# A helical minibinder on a Runella nucleotidyltransferase: the interface, change by change

Target, a nucleotidyltransferase from Runella (possibly one domain of it): MTFDQNGHLFPYEVIETTLEIFEDVFVKSFPTSSTRSVIFTEYLTYLNRLQQIIGNEFYQWIDGSFTTQKLNPRDIDIVTFIDASLFDANEPLLRDWNKQSLIDAYFVRVFPKEHKQRVFYESDYLRWLHLFGRSREKKSKGIIHLQIL

Starting binder, a minibinder of 84 residues: QIPQEIIEKLRNVLEKLMKIKSNEDEEISLEELKDLLDDLKDLREDFKEYAKDGDDEYYVVLEVVEDVIEELEELIKEKIKEEQ

The predicted pose of the binder on its target:
Amino acid sequence: MTFDQNGHLFPYEVIETTLEIFEDVFVKSFPTSSTRSVIFTEYLTYLNRLQQIIGNEFYQWIDGSFTTQKLNPRDIDIVTFIDASLFDANEPLLRDWNKQSLIDAYFVRVFPKEHKQRVFYESDYLRWLHLFGRSREKKSKGIIHLQIL
Amino acid sequence: QIPQEIIEKLRNVLEKLMKIKSNEDEEISLEELKDLLDDLKDLREDFKEYAKDGDDEYYVVLEVVEDVIEELEELIKEKIKEEQ
């Protein structure tokens, strides 16, 4: 993965990566950043707490200015894709985290393909693909897909 | 409830546009772009029948449709300029 002339992630698709590569590209490559190390530390704390509640059967999309060449992004935008029944069983604990100032976290409930509510997952997927795939200026951006295991 | 087929078509169009903007489909013609636009406009009309039921989910997807139509119109405009 690389950055385009606007400092946006390229190619303009969902880019699968690991936590190690994510840290190398977006934190270690910005040694003079005043925000990226703190945001990443908060993200790791968030991720560990999330894993304590729901285990490891989820994945995340990451976007926003943190996944651009902006030196000092103010936060990190995260969408967690999680099995719908697992989310519903743990919803109160999961909602308490939306109050963190450095992390802008959202959830998408994933329903099995034959489930009568599958359309809600597919509509959410389409919406986030569209929202994360472009900037406020309607410029294209790639989307980070983080596999947790 | 929105038909699964409509959402699948919209996702396929959106993913196609992402590939075009990455230059991964460099052979797409102006005619193919116009055909995609026509397909999107037909889907928009079909989708408006479901949006009249007042479900918030319909309006979210409709907003994506309108944005993708605008994006495709801009791409067509740019491709016409390149061929002048």

Where does the binder sit? It lays helix 1 and helix 3 against a target helix running from R118 to H130. Beside that helix lie target strand residue F10 and loop residues including Y12, E13, K116, R134, K138 and S140. The site mixes oily patches (V119, F120, L126, L129) with charges of both signs.

All structures and all effects on binding described here were computed by a structure prediction model; none was measured in a laboratory.

Each trial alters the parent sequence, meaning the best design so far. Changes that rank above the parent are carried forward; otherwise the parent stands.

## Helix 1 beside the F10–Y12 edge

**Trial 1**

Problem: What if S22, near the end of binder helix 1, becomes isoleucine while E57, on helix 3, becomes glutamine (S22I/E57Q)?

Solution: The pair ranks much lower than the parent. In the parent, the S22 side chain packs on target F10 and hydrogen-bonds to the backbone of target Y12. I22 packs on target Y12 and S140 instead, and only its own backbone hydrogen-bonds to them. Q57 keeps E57's packing on target F120 and S123, and trades a like-charge clash with D124 for a hydrogen bond. The bulk of isoleucine in serine's place may be the trouble, but the two changes are not separated.

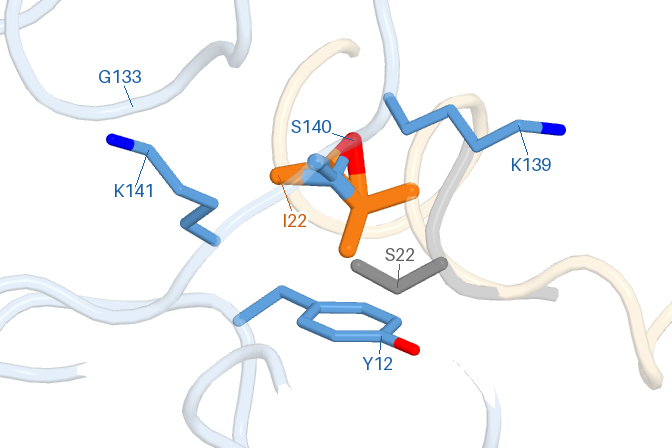
Close-up of S22I, old side chain gray, new one orange and target residues Y12, G133, K139, S140 and K141 blue, with the old binder laid onto the new pose. Throughout, dashed lines are the polar contacts of just the one model drawn; only those that persist from model to model count as bonds in the text.

**Trial 2**

Problem: Can leucine serve at position 22 if E70, on helix 3, becomes valine at the same time (S22L/E70V)?

Solution: This version is strongly disfavored by the calculation. The parent's S22 contacts target F10 and Y12, and its E70 forms a salt bridge with target K138. For the variant, the model settles on no reliable placement, so there are no new contacts to read. Valine cannot make the salt bridge, and leucine is much larger than serine; either could matter.

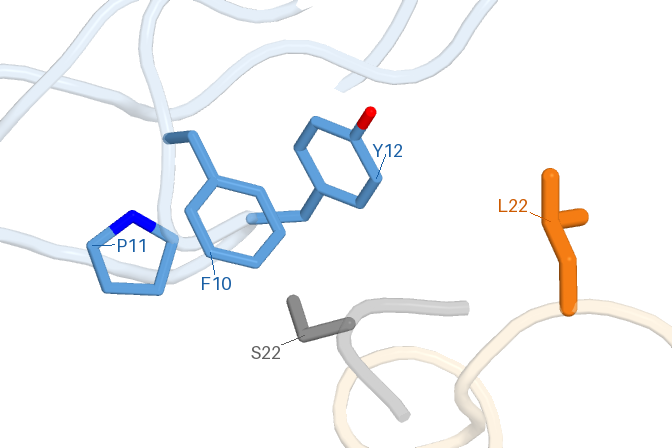
Close-up of S22L with target residues F10, P11 and Y12, the variant laid onto the earlier design's pose.

**Trial 3**

Problem: What do M18F, on helix 1, and D67T, on helix 3, do together?

Solution: The double change is predicted to destabilize the complex badly. M18 had packed on target Y12, E13 and L129, while D67 had packed on and hydrogen-bonded to target H130. Again the model gives no dependable pose. One possibility is that rigid phenylalanine fits less well than flexible methionine, but the loss of D67's charge is just as open to blame.

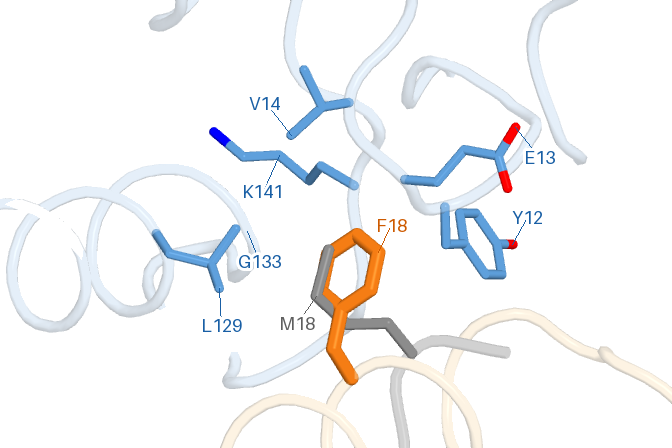
Close-up of M18F with target residues Y12, E13, V14, L129, G133 and K141.

## Helix 1 and the loops around it

**Trial 4**

Problem: Do residues away from the target matter? Here I20, on helix 1, becomes alanine and D53, in a loop, becomes asparagine (I20A/D53N).

Solution: Yes, by this model: the variant ranks lower. Neither residue touches the target steadily before or after. The one shift is that E57 no longer sits close to the like charge of target D124, which should not hurt. The contacts therefore leave the drop unexplained.

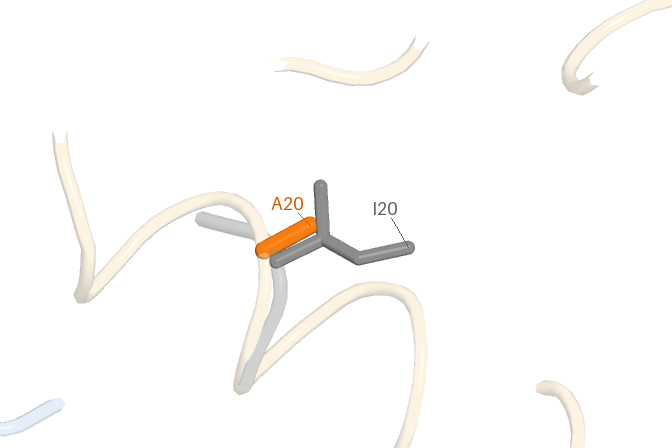
Close-up of I20A, where no target residue is close enough to be drawn.

**Trial 5**

Problem: What if two charges are neutralized, R11 on helix 1 and E24 in the loop after it (R11Q/E24Q)?

Solution: Predicted binding is weaker. Yet Q11 still packs on target Y125, as R11 did, and Q24 replaces E24's like-charge proximity to target E13 with a hydrogen bond. On contacts alone the variant looks no poorer, so the cause stays unclear.

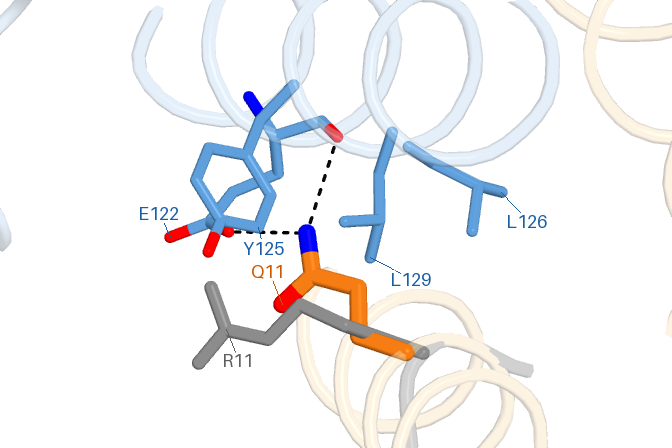
Close-up of R11Q with target residues E122, Y125, L126 and L129.

**Trial 6**

Problem: Threonine keeps serine's hydroxyl and adds a methyl group. Does S22T work, alongside V68T on helix 3?

Solution: The variant is less likely to bind, by the model. T22 only grazes target F10 and Y12 and lacks S22's hydrogen bond to the Y12 backbone. Position 68 has a marginal contact with target H130 either way. Elsewhere, M18 gains a backbone hydrogen bond to target S140, but L14 stops packing on H130 and V64 on L126. Even one extra methyl may be too much at position 22, though V68T shares the trial.

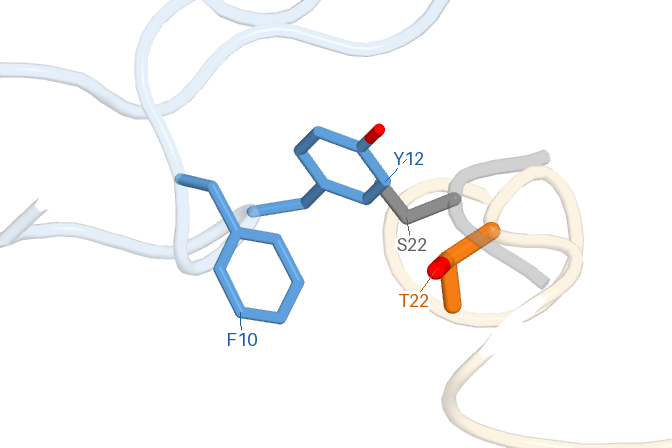
Close-up of S22T with target residues F10 and Y12, the old binder laid onto the new pose.

## The first turns of helix 1 and the helix 3 face

**Trial 7**

Problem: What happens when Q4 becomes leucine and E8 becomes arginine, both early in helix 1 (Q4L/E8R)?

Solution: The pair ranks higher and becomes the new parent sequence. Q4 made only slight contact with target R118, V119 and E122; L4 packs firmly on all three. E8 had no steady contact, whereas R8 forms a salt bridge with target E122, despite lying near the like charge of R118. Oily contact and opposite charge both plausibly help, and the trial does not say which counts more.

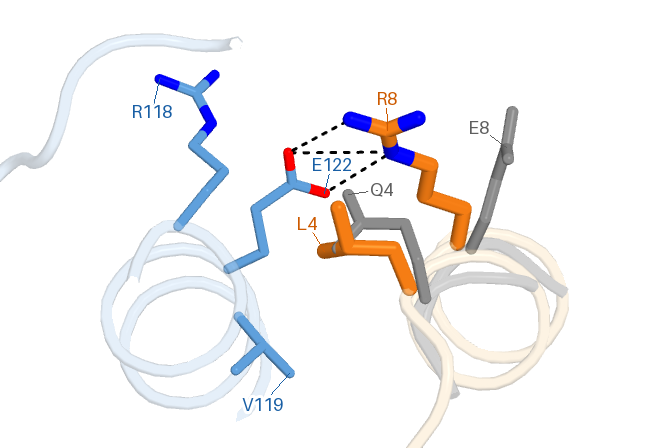
Close-up of Q4L and E8R with target residues R118, V119 and E122.

**Trial 8**

Problem: Can more oily surface be added with R11L, on helix 1, and V64I, on helix 3?

Solution: The result is level with the parent, which stays. L11 gives up R11's hydrogen bond to target Y125 but packs on Y125 and L126. I64 reaches L126 and R127 as well as H130, the only one V64 packed on. Against that, L4 loses R118, E15 loses L129 and E57 loses F120. Gains and losses may simply cancel.

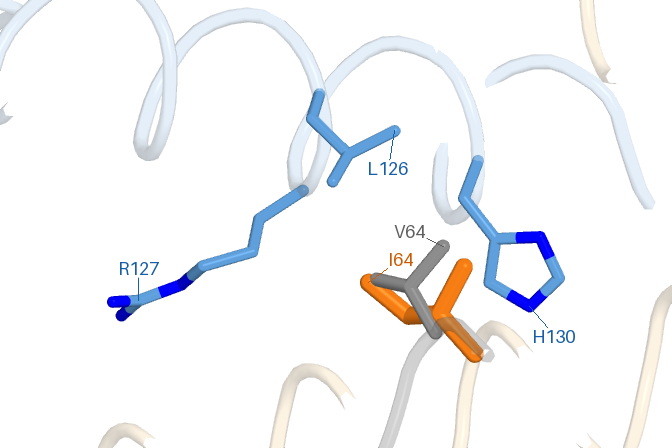
Close-up of V64I with target residues L126, R127 and H130.

**Trial 9**

Problem: How do two aromatic rings fare, with K21Y near the end of helix 1 and V64F on helix 3?

Solution: They rank far below the parent. The binder settles in a different pose: Y21 moves from target Y12 to L126 and H130, and F64 packs on L126 and R127 rather than H130. The added bulk probably forces the shift, but which ring is responsible cannot be told.

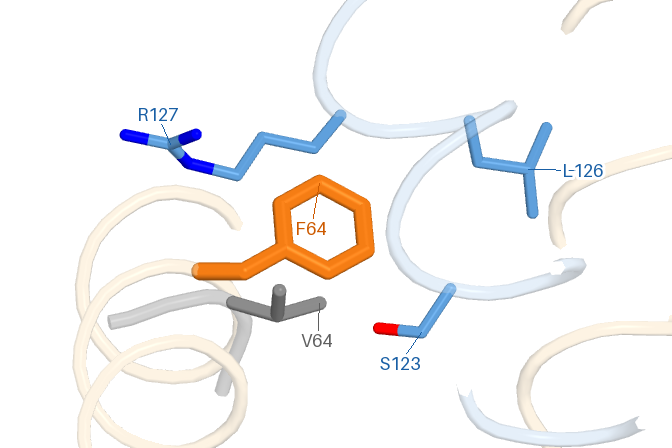
Close-up of V64F with target residues S123, L126 and R127, the old binder laid onto the new pose.

**Trial 10**

Problem: What if I2, at the start of helix 1, becomes lysine and E71, on helix 3, becomes tyrosine (I2K/E71Y)?

Solution: The calculation sees no real difference. I2 had only a faint contact with target V119, and K2 has none. E71's salt bridge with target R134 gives way to a hydrogen bond from Y71, which also packs on R134 and K138. Tyrosine's packing may make up for the lost charge pairing.

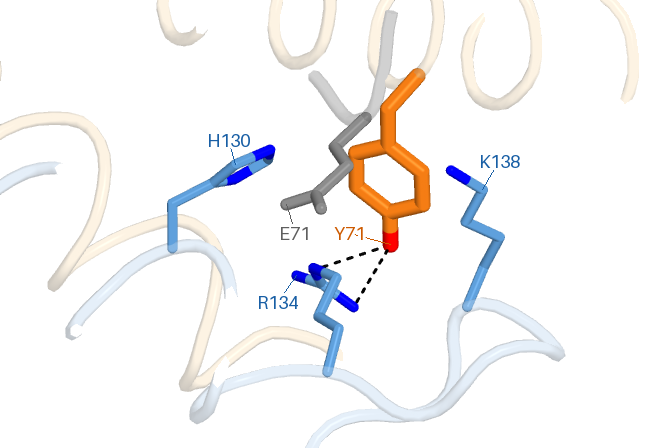
Close-up of E71Y with target residues H130, R134 and K138.

**Trial 11**

Problem: Would phenylalanine at two leucine positions of helix 1 grip the target helix better (L10F/L14F)?

Solution: The variant is neither favored nor disfavored. The pose changes: position 10 goes from packing on target L126 to V119, E122 and S123, and position 14 from L129 and H130 to E122, Y125 and L126. The larger rings seem to find a substitute arrangement, not an improved one.

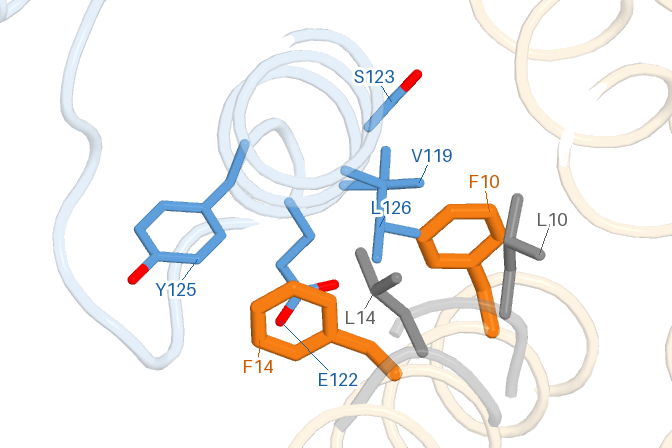
Close-up of L14F and L10F with target residues V119, E122, S123, Y125 and L126, the old binder laid onto the new pose.

## The acidic side of helix 3 and the F120 patch

**Trial 12**

Problem: What do P3V, at the start of helix 1, and E71D, on helix 3, bring?

Solution: They are predicted to stabilize the complex, and both are carried forward. V3 brushes target V119, where P3 touched nothing, and D71 keeps E71's salt bridge with target R134. K19 gains a salt bridge with target E13, M18 a backbone hydrogen bond to S140, and K21 a hydrogen bond to the K138 backbone. S22 loses its hydrogen bond to Y12, and L10 its packing on L126. The new polar contacts may outweigh those losses, but neither change can be credited alone.

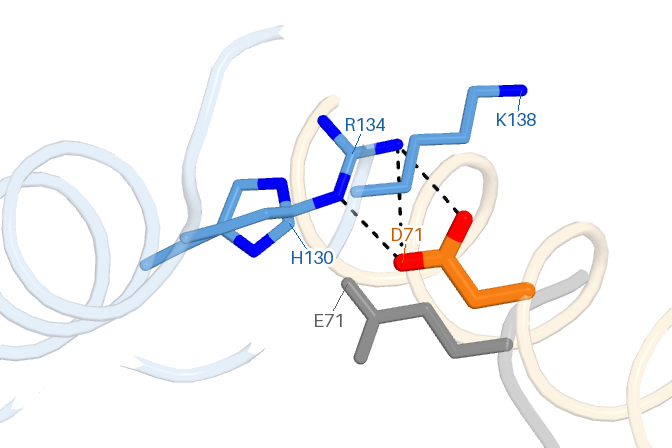
Close-up of E71D with target residues H130, R134 and K138.

**Trial 13**

Problem: How much rests on two other acids of helix 3, if E70 is shortened to aspartate and E74 becomes methionine (E70D/E74M)?

Solution: Little, it seems: the variant ranks about even with the parent. E70 and E74 each form a salt bridge with target K138, and both bridges vanish, leaving neither residue in steady contact. K138 lies in a loop, and charge pairs there may add little.

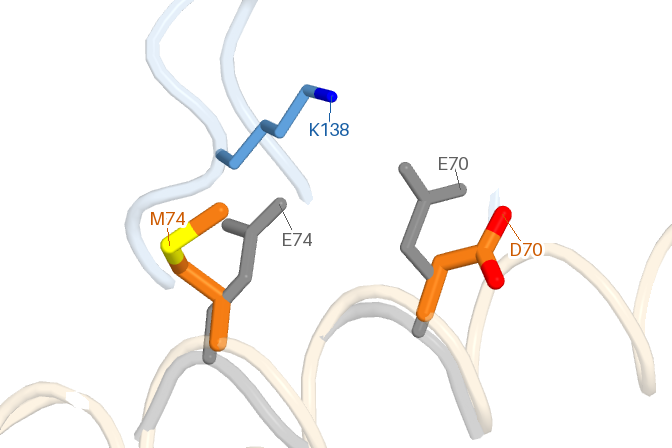
Close-up of E74M and E70D with target residue K138.

**Trial 14**

Problem: What if E57, on helix 3, becomes tyrosine while N12, on helix 1, becomes serine (N12S/E57Y)?

Solution: The model ranks this pair higher, and it becomes the parent sequence. E57 packed on target V119 and F120; Y57 packs on both and on S123. Position 12 touches nothing before or after. S22 regains its hydrogen bond to the Y12 backbone, while the polar contacts that M18, K19 and K21 gained in trial 12 disappear. An aromatic ring suits an oily patch containing F120, which is a reasonable but unisolated explanation.

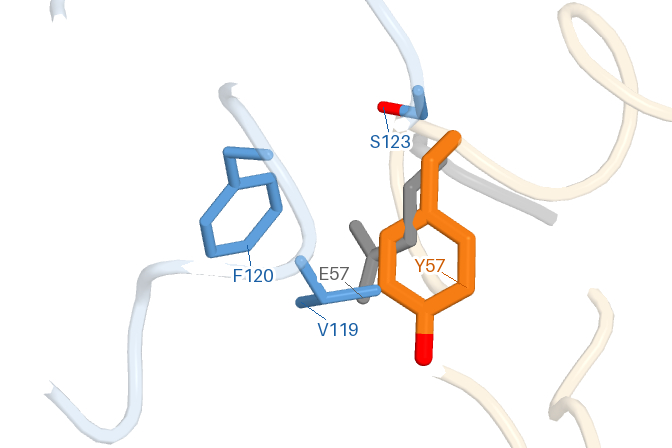
Close-up of E57Y with target residues V119, F120 and S123.

**Trial 15**

Problem: Does S22T fare differently in this new parent, paired with A51V in a loop?

Solution: It is disfavored by the calculation. T22 packs on target Y12 but loses both F10 and the hydrogen bond to the Y12 backbone. Position 51 has no steady target contact. K19 and M18 gain polar contacts with E13 and S140, evidently without compensating. Threonine's extra bulk is again a plausible cause, with A51V as a caveat.

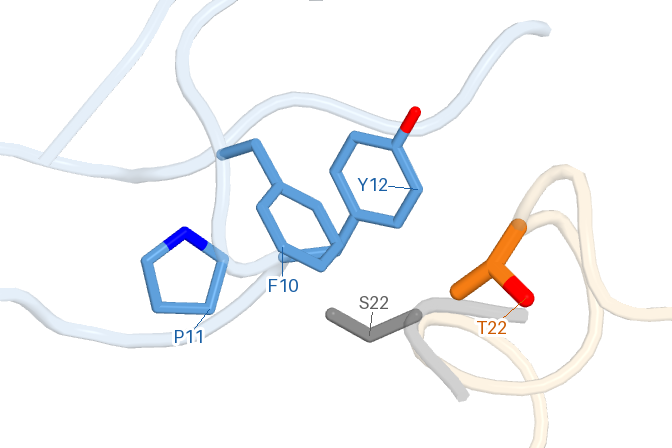
Close-up of S22T with target residues F10, P11 and Y12.

**Trial 16**

Problem: Do D25V, in the loop after helix 1, and V68S, on helix 3, change anything?

Solution: Hardly: predicted binding is essentially unchanged. Position 25 is clear of the target, and position 68 only skims H130 with either side chain. V61 gains packing on target L126, with no visible benefit. Both positions appear to be peripheral.

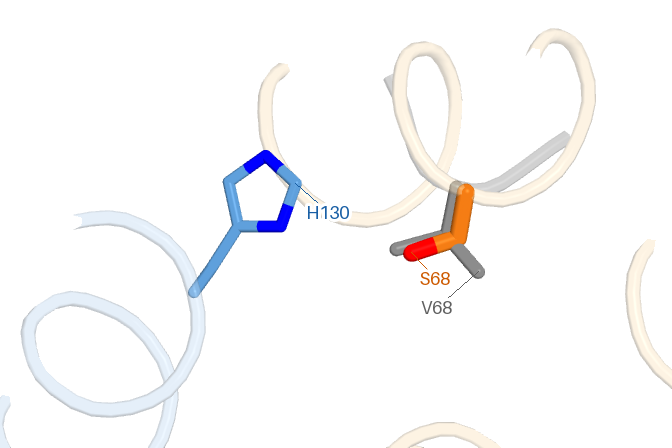
Close-up of V68S with target residue H130.

**Trial 17**

Problem: Can position 4 carry a charge, and position 22 a large ring (L4K/S22Y)?

Solution: Together they rank lower. K4 hydrogen-bonds to the backbone of target K113 and still packs on R118 and V119, but loses E122. Y22 loses steady contact with the target altogether, giving up F10 and Y12. Tyrosine is probably too large for serine's place, though L4K may contribute.

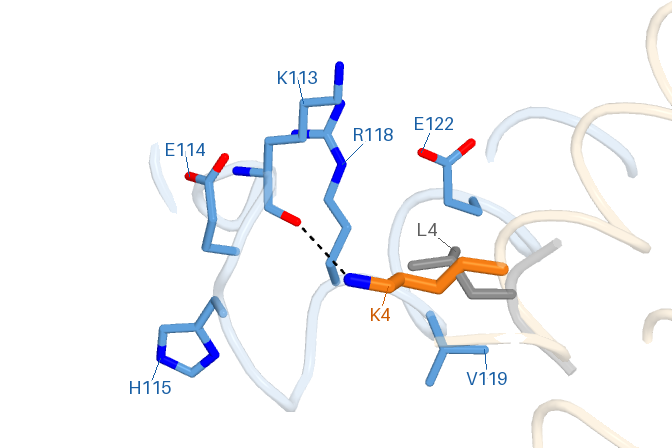
Close-up of L4K with target residues K113, E114, H115, R118, V119 and E122.

## The resulting interface

The best design overall is the parent left standing, which is the start plus Q4L, E8R, P3V, E71D, N12S and E57Y. Its predicted binding is much stronger than the starting design's, and the model is confident of its interface.

Best design: QIVLEIIRKLRSVLEKLMKIKSNEDEEISLEELKDLLDDLKDLREDFKEYAKDGDDYYYVVLEVVEDVIEDLEELIKEKIKEEQ

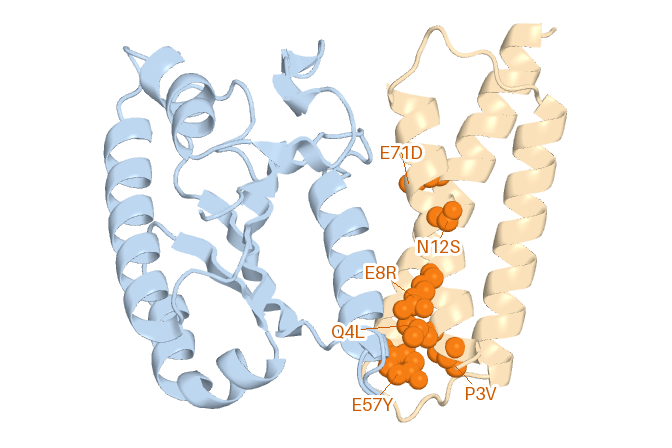
The whole final complex, target pale blue and binder pale orange, with the side chains that differ from the start as orange spheres.

## What this target wants from a binder

The predictions favor an oily side chain at binder position 4, against target V119 and its neighbors, with a positive charge at position 8 facing E122. They favor an aromatic ring at position 57, over V119, F120 and S123. These gains came from paired changes, so each is a lead, not a proven rule.

Position 22 gives the most consistent lesson: keep it small. Isoleucine, leucine, threonine and tyrosine all ranked lower, though always with a partner change. Serine's hydrogen bond to Y12 looks useful but not essential, since one improved design lacked it.

Along the middle, L14, M18 and V64 cover L129, H130 and nearby residues. Isoleucine at 64 was neutral in its pair; phenylalanine at 18 or 64 appeared only in pairs that fell far. On helix 3, an acid at 71 suits R134, and tyrosine there held level. The salt bridges to K138 seem dispensable, although E70V appeared in a poor pair.

What to avoid, then, is bulk near F10 and Y12, and the assumption that more contacts mean a better rank. Residues that never touch the target also deserve care, as I20A/D53N shows.